The target is a rhodanese-like domain-containing protein from Mycoplasmatota, possibly a single domain of it: MNEISTYQFFLLYQTKNNIKLIDVRESYEYDQYHIDGSQNIPLQLLLDKHHLFVNSLNHYYLICHNGAKSRIAAIFLANQGISATSIVGGISRWPGRLVKTAKYKSY

The starting design is a 91-residue helical minibinder: MTEREKEVLENLKKIFPNEEDAEIMLEILKFMFGGKKGSTALIIASSMIKARPILFAEIMEDALDDDKRDPEKAKRLKEAVRKIRERLKKQ

The two are predicted to dock like this:
Amino acid sequence: MNEISTYQFFLLYQTKNNIKLIDVRESYEYDQYHIDGSQNIPLQLLLDKHHLFVNSLNHYYLICHNGAKSRIAAIFLANQGISATSIVGGISRWPGRLVKTAKYKSY
Amino acid sequence: MTEREKEVLENLKKIFPNEEDAEIMLEILKFMFGGKKGSTALIIASSMIKARPILFAEIMEDALDDDKRDPEKAKRLKEAVRKIRERLKKQ
């Protein structure tokens, strides 16, 4: 119930327009590439201050590189009474388009 | 070592009868969850280990493989948790 494969999530994400997707990788990783529409909340920040970002009224999908950190985040949030699903396989298995943070494209 | 870290270590010793494994696990938790500033997160993580120690060892091993902040330390800790996971499976 609290896990979904990357491919199954990709299909879901294509058909729904109100999915709350959290990428728990470090900001420098997120900035290089990420799933469009995802919010970056690095794992340590989420564990320290989750109440600033998430609440019990919503369902959140969690992604990281290979699924390991997002499992930790999902278990943590479940223990706080917050509904979350970990994306098994992570962004490394994402079959769709990835975007860069649209800053000034330096370097 | 802080009082919170001492509390976590004592709880880990109840989970891991090998005292060295408990100490290594505390080091891993501090590396992953920022022991000084993340003392609440550290307590929560230790409770998760208590509930499902083999699963958490697997998750931490995978997370350490993905960690680029300190690759040498991450590699050392990954091998250590792999050995701890194998010992847990054989009890």

The site is mostly helical. The target offers hydrophobic Leu43, Leu47, Ile72, Ile75 and Phe76, alongside polar Gln44, Asp48, His65, Asn66, Lys69 and Arg71. All structures and binding effects here are computed, not measured in a laboratory. Replacements are always in the binder, and each mutant is built from and compared with the best design so far.

## Mutant 1

In p.Gly38Met/Phe56Val/Asp62Asn/Asp67Asn, Gly38 starts out grazing target Gln44 and Asp48, Asp62 target Asn66 and Ala68, and Asp67 target Lys69. Phe56 has no stable partner. The predicted effect is negative, with no reliable placement on the target and no way to single out a cause.

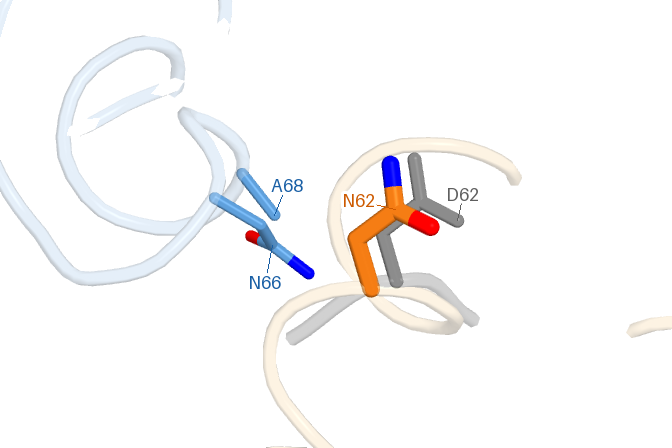
The p.Asp62Asn replacement overlaid on the earlier pose near target Asn66 and Ala68, with the old side chain gray, the new orange and target residues blue. Throughout, dashed lines are the polar contacts of just the one model drawn; the text follows the consensus of the predictions, so the two can differ.

## Mutant 2

The replacement p.Ser46Gly removes a helix 3 side chain that makes no lasting target contact. It is computed to be strongly favorable and is carried forward.

Gly46 has no partner either, but binder Ser39 and the Thr40 backbone now hydrogen-bond to target Asp48. Binder Ala41 settles against target Gln44, while binder Phe33 leaves target Ile72. Perhaps the smaller residue lets helix 3 seat differently.

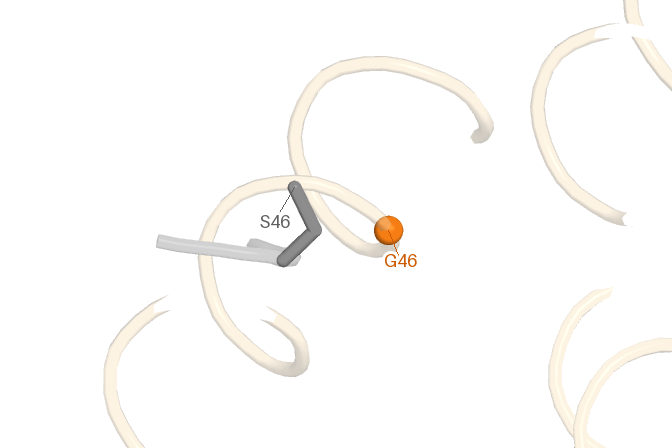
Position 46 with p.Ser46Gly, too far from the target for any of its residues to appear.

## Mutant 3

Next is p.Thr40Lys/Ala41Val/Phe56Leu/Ile59Lys. Thr40 and Ala41 hydrogen-bond to target Asp48, and Ala41 also rests on target Gln44 and Leu47. In helix 4, Phe56 covers target Ile72 and Ile75, and Ile59 meets target Ala68, Arg71 and Ile72.

The mutant comes out far behind in the prediction, without a dependable pose. Placing lysine against hydrophobic surface and an arginine is one plausible cost.

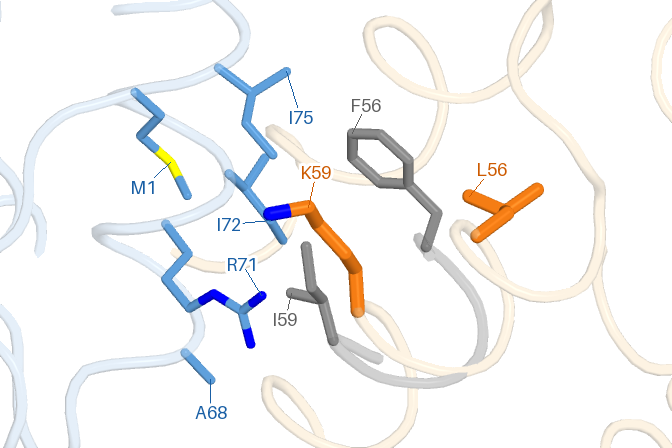
The p.Phe56Leu/Ile59Lys replacements overlaid on the earlier pose, with target Ala68, Arg71, Ile72 and Ile75.

## Mutant 4

Before p.Met32Glu/Phe33Glu/Met48Phe/Asp62Tyr, Met32 brushes target Ile72, Phe33 lies on target Leu43 and Leu47, and Met48 spans target Ile72, Ile75 and Phe76. The backbones of Phe33 and Asp62 hydrogen-bond to target Gln44 and Asn66, respectively.

The combination is predicted to be strongly deleterious, leaving the binding mode uncertain. Burying glutamate against leucines could contribute.

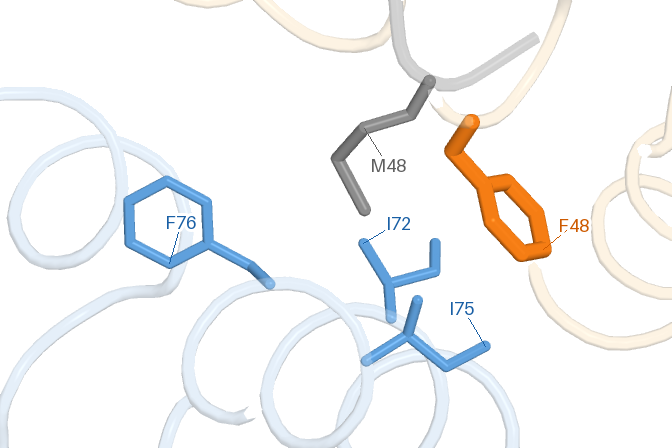
The p.Met48Phe replacement overlaid on the earlier pose beside target Ile72, Ile75 and Phe76.

## Mutant 5

With p.Lys83Glu, a charge is reversed in helix 5, where the lysine does not engage the target. The change is predicted to be neutral and is not kept. Glutamate also finds no partner, which probably explains the indifference.

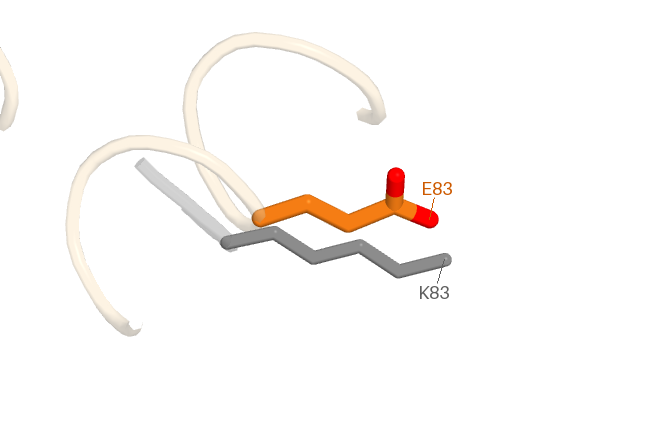
The p.Lys83Glu replacement, with no target residue nearby.

## Mutant 6

Loop residue Asn18 has no regular target contact before p.Asn18Lys. The prediction hardly moves, and Asn18 stays. The lysine likewise remains unengaged.

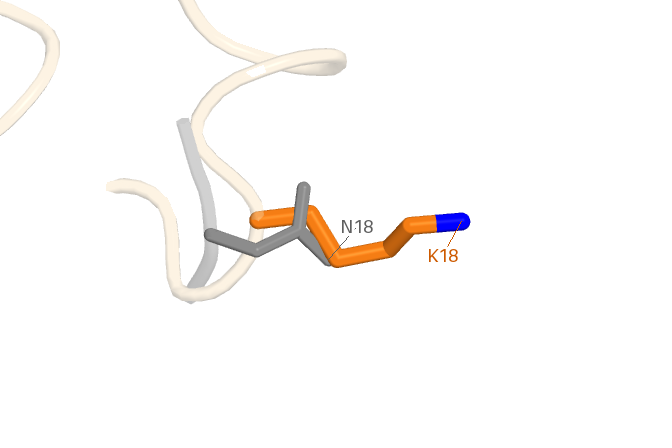
The p.Asn18Lys replacement, with no target residue in range.

## Mutant 7

The single replacement p.Phe33His changes the helix 2 ring that lies on target Leu43 and Leu47. The predicted effect is strongly negative, and no convincing pose emerges. Histidine is smaller and more polar, so it likely makes a poor cover for the leucines.

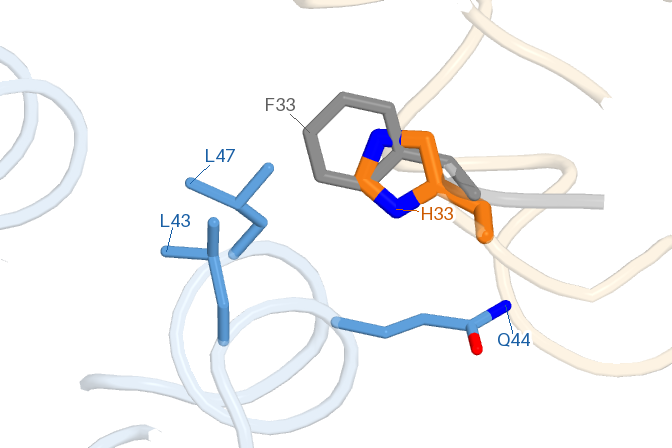
The p.Phe33His replacement overlaid on the earlier pose at target Leu43, Gln44 and Leu47.

## Mutant 8

In p.Ser39Asn/Ile44Val/Phe56Ala/Ala63Glu, the original Ser39 hydrogen-bonds to target Gln44 and Asp48, and Ile44 contacts target Leu47 and Phe76. Phe56 covers target Ile72 and Ile75, while Ala63 skims target Ala68 and Lys69.

This set is computed to be highly unfavorable and cannot be placed reliably. Shrinking the hydrophobic side chains may leave gaps, though no replacement is isolated.

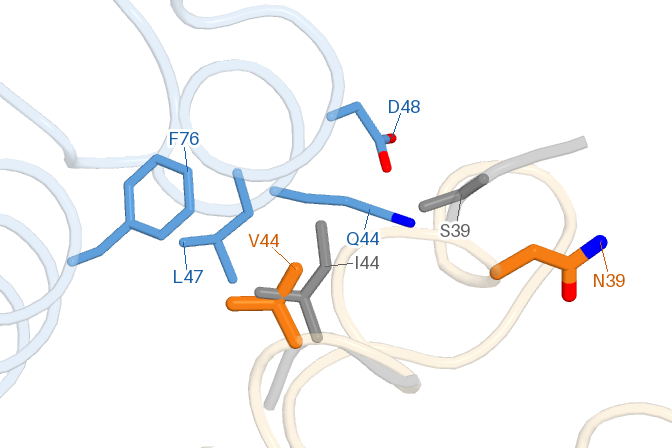
The p.Ser39Asn/Ile44Val replacements overlaid on the earlier pose, with target Gln44, Leu47, Asp48 and Phe76.

## Mutant 9

The replacements p.Pro17Lys/Ile54Leu/Met60Leu/Asp67Glu affect two loop positions and two in helix 4, none in steady contact with the target. The mutant comes out ahead in the prediction, and all four are carried forward.

Glu67 forms a salt bridge with target Lys69, while the others remain unengaged. Glutamate's longer reach may help, but the gain belongs to the group.

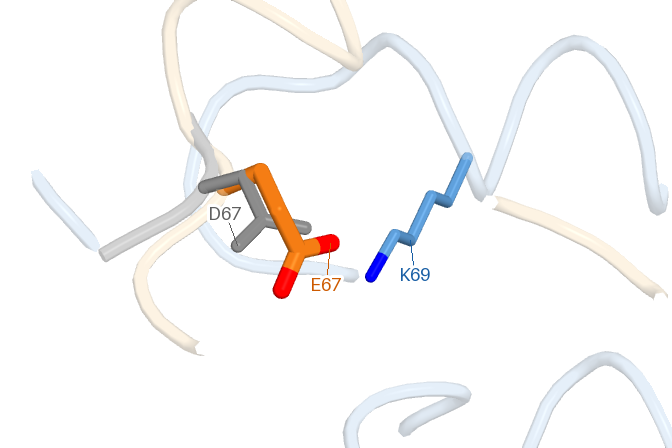
The p.Asp67Glu replacement beside target Lys69.

## Mutant 10

The replacement p.Gly34Asp adds an acid to a loop position that just brushes target Gln44. It is predicted to be neutral, so glycine stays. Aspartate makes the same glancing contact and apparently adds little.

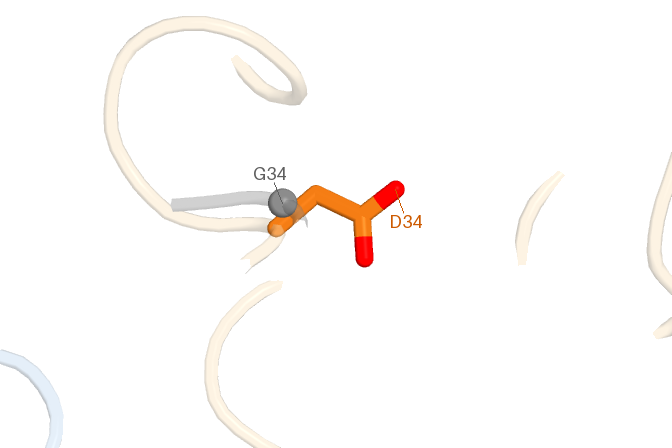
The p.Gly34Asp replacement, with no target residue close enough to draw.

## Mutant 11

Here p.Lys17Pro restores the original residue in place of a lysine without a target partner. The computed effect is negligible, and Lys17 is retained. Proline makes no lasting contact either, and the tie suggests that mutant 9 gained through its other replacements.

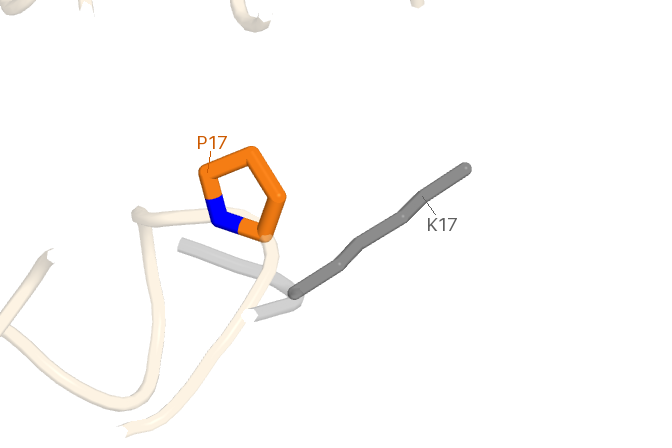
The p.Lys17Pro replacement, with no target residue alongside.

## Mutant 12

In p.Phe33Tyr/Met48Gln/Glu58Met/Arg69Lys, Phe33 starts on target Leu43 and Leu47, and Met48 on target Ile72, Ile75 and Phe76. Glu58 and Arg69 only graze target Arg71 and Tyr28, respectively.

The predicted effect is severely negative, with no trustworthy pose. Polar groups at hydrophobic contact positions are a possible cause.

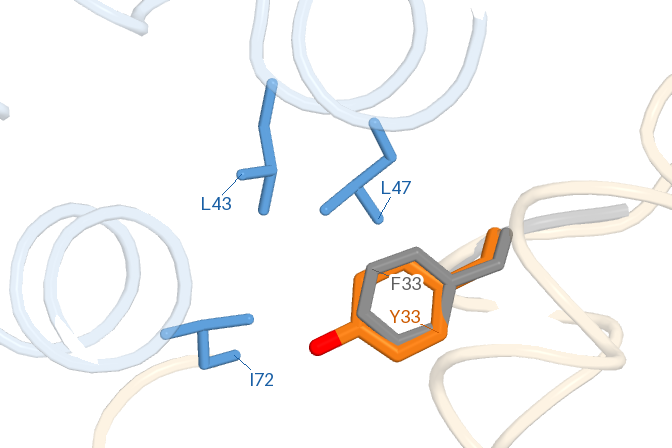
The p.Phe33Tyr replacement overlaid on the earlier pose near target Leu43, Leu47 and Ile72.

## Mutant 13

The replacement p.Met32Phe puts a ring in helix 2, where methionine now lightly touches target Lys69. It is predicted to be beneficial and joins the best design so far.

Phe32 packs against that lysine. A broad, rigid ring probably suits the lysine's hydrocarbon stem better than flexible methionine does.

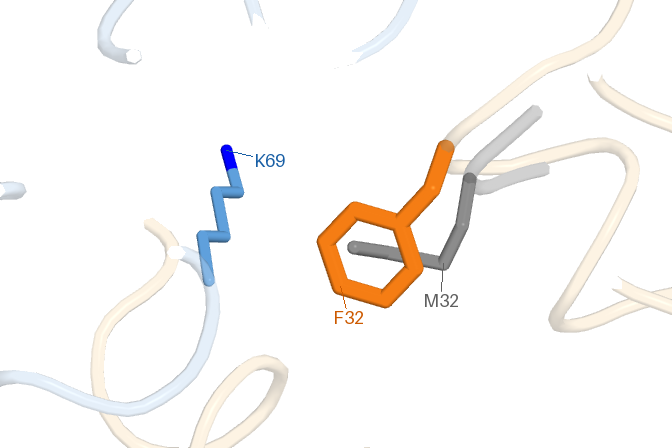
The p.Met32Phe replacement next to target Lys69.

## Mutant 14

With p.Ala41Leu, bulk is added where alanine rests on target Gln44 and Leu47 and bonds through its backbone to target Asp48. The change is computed to be strongly unfavorable.

The pose shifts, putting Leu41 on target Leu47 and Phe76. Binder Phe33, Lys37 and Lys68 gain contacts with target Ile72, Asp48 and Glu29, respectively. However, binder Phe32 loses target Lys69, and Phe33 loses target Leu43 and Gln44. Leucine seems too large for the original fit.

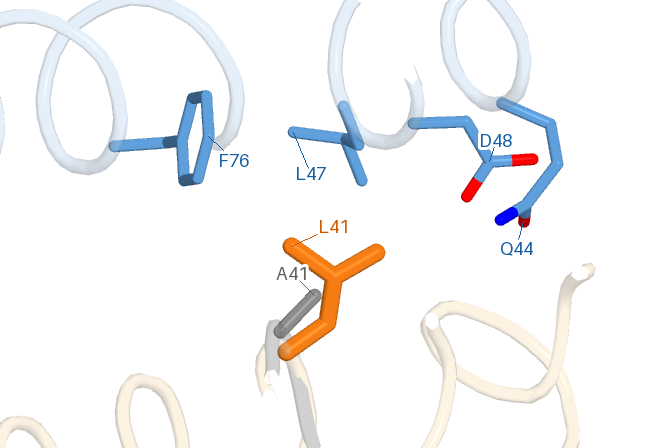
The p.Ala41Leu replacement, with the old binder overlaid on the new pose at target Gln44, Leu47, Asp48 and Phe76.

## Mutant 15

The replacement p.Asp66Glu lengthens a helix 4 acid that hydrogen-bonds to target His65 and lies against both it and target Asn66. This mutant comes out behind in the prediction.

Glu66 keeps only target Asn66, and binder Phe33 loses target Leu47. The charge is unchanged, so aspartate's shorter reach likely matters.

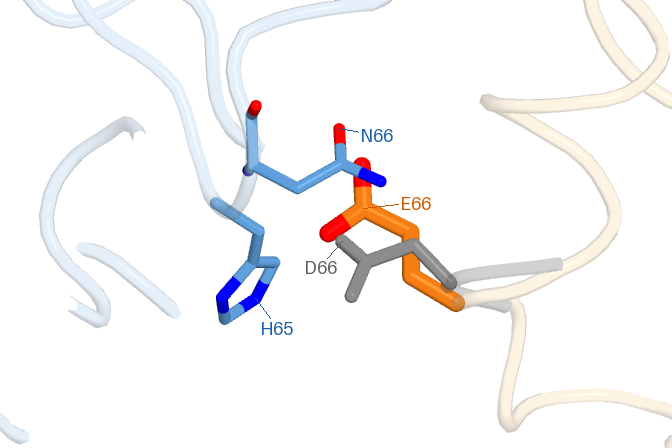
The p.Asp66Glu replacement at target His65 and Asn66.

## Mutant 16

Before p.Met48Leu, the methionine in helix 3 spans target Ile72, Ile75 and Phe76. The replacement is predicted to be neutral, and methionine stays. Leucine contacts only Phe76, suggesting that this position need not reach the isoleucines.

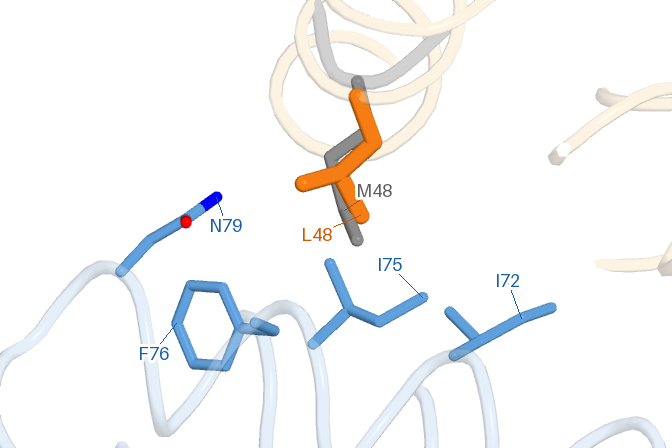
The p.Met48Leu replacement with target Ile72, Ile75, Phe76 and Asn79.

## Mutant 17

On its own, p.Phe33Tyr adds a hydroxyl to the ring covering target Leu43 and Leu47. It is predicted to be strongly deleterious, with no credible pose. As with histidine, a polar group seems unwelcome here, and this replacement may be enough to explain mutant 12.

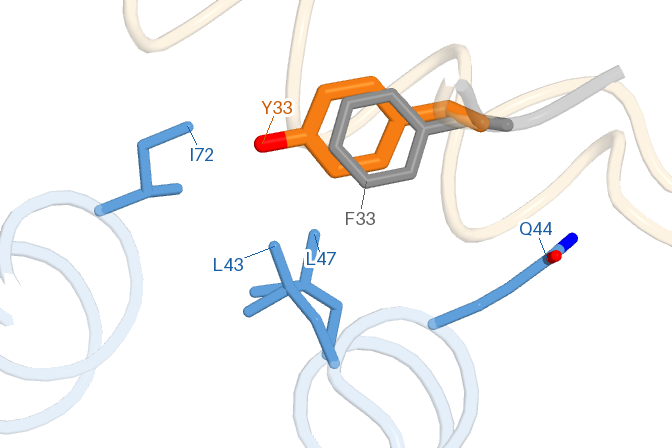
The p.Phe33Tyr replacement overlaid on the earlier pose at target Leu43, Gln44, Leu47 and Ile72.

## Mutant 18

The replacement p.Ala63Ser adds a hydroxyl in helix 4, where alanine skims target Ala68. The predicted effect is sharply negative, and the pose becomes uncertain. So light a contact does not explain this, though serine may weaken the helix or resist burial.

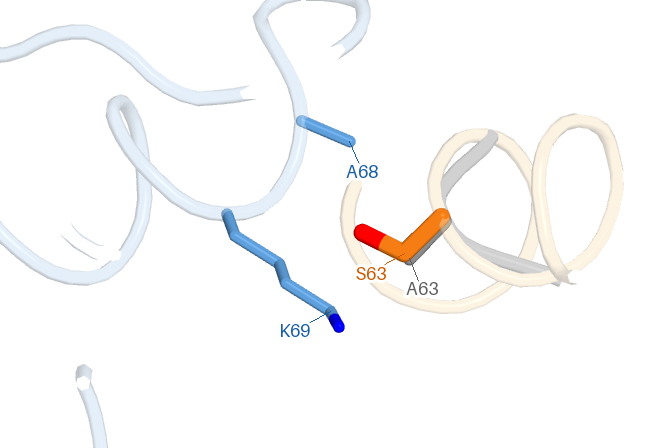
The p.Ala63Ser replacement overlaid on the earlier pose near target Ala68 and Lys69.

## What this target wants

The best design overall is mutant 13, which carries p.Pro17Lys/Met32Phe/Ser46Gly/Ile54Leu/Met60Leu/Asp67Glu and comes out far ahead of the start, with a confidently predicted interface: MTEREKEVLENLKKIFKNEEDAEIMLEILKFFFGGKKGSTALIIAGSMIKARPLLFAEILEDALDDEKRDPEKAKRLKEAVRKIRERLKKQ

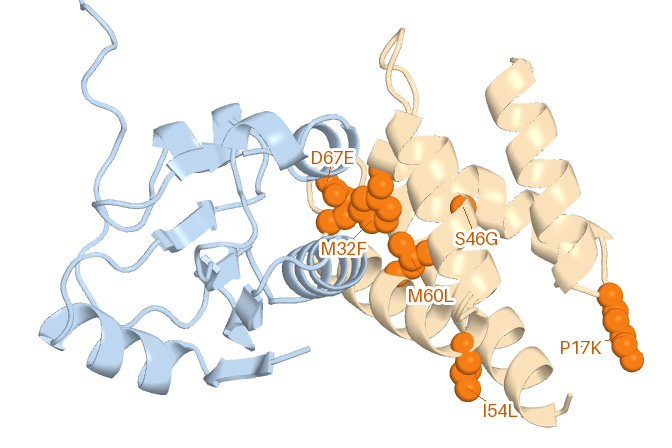
The final complex, with the target pale blue, the binder pale orange and side chains that differ from the start as orange spheres.

The predictions favor hydrophobic cover for the target's hydrophobic patch. Binder Phe33 lies on target Leu43 and Leu47, while binder Ile44, Met48, Phe56 and Ile59 together cover target Leu47, Ile72, Ile75 and Phe76. Leucine is tolerated at binder position 48, and phenylalanine at 32 is preferred to methionine against target Lys69.

Around this patch, they favor compact residues. Binder Ser39, Thr40 and Ala41 hydrogen-bond to target Asp48, an arrangement that appears once binder position 46 is glycine. Binder Asp66 suits target His65, and the backbone of binder Asp62 bonds to target Asn66.

In the binder, the predictions argue against polar rings at 33, leucine's bulk at 41, serine at 63 and a longer acid at 66. Adding or reversing charge away from the interface brings no computed gain.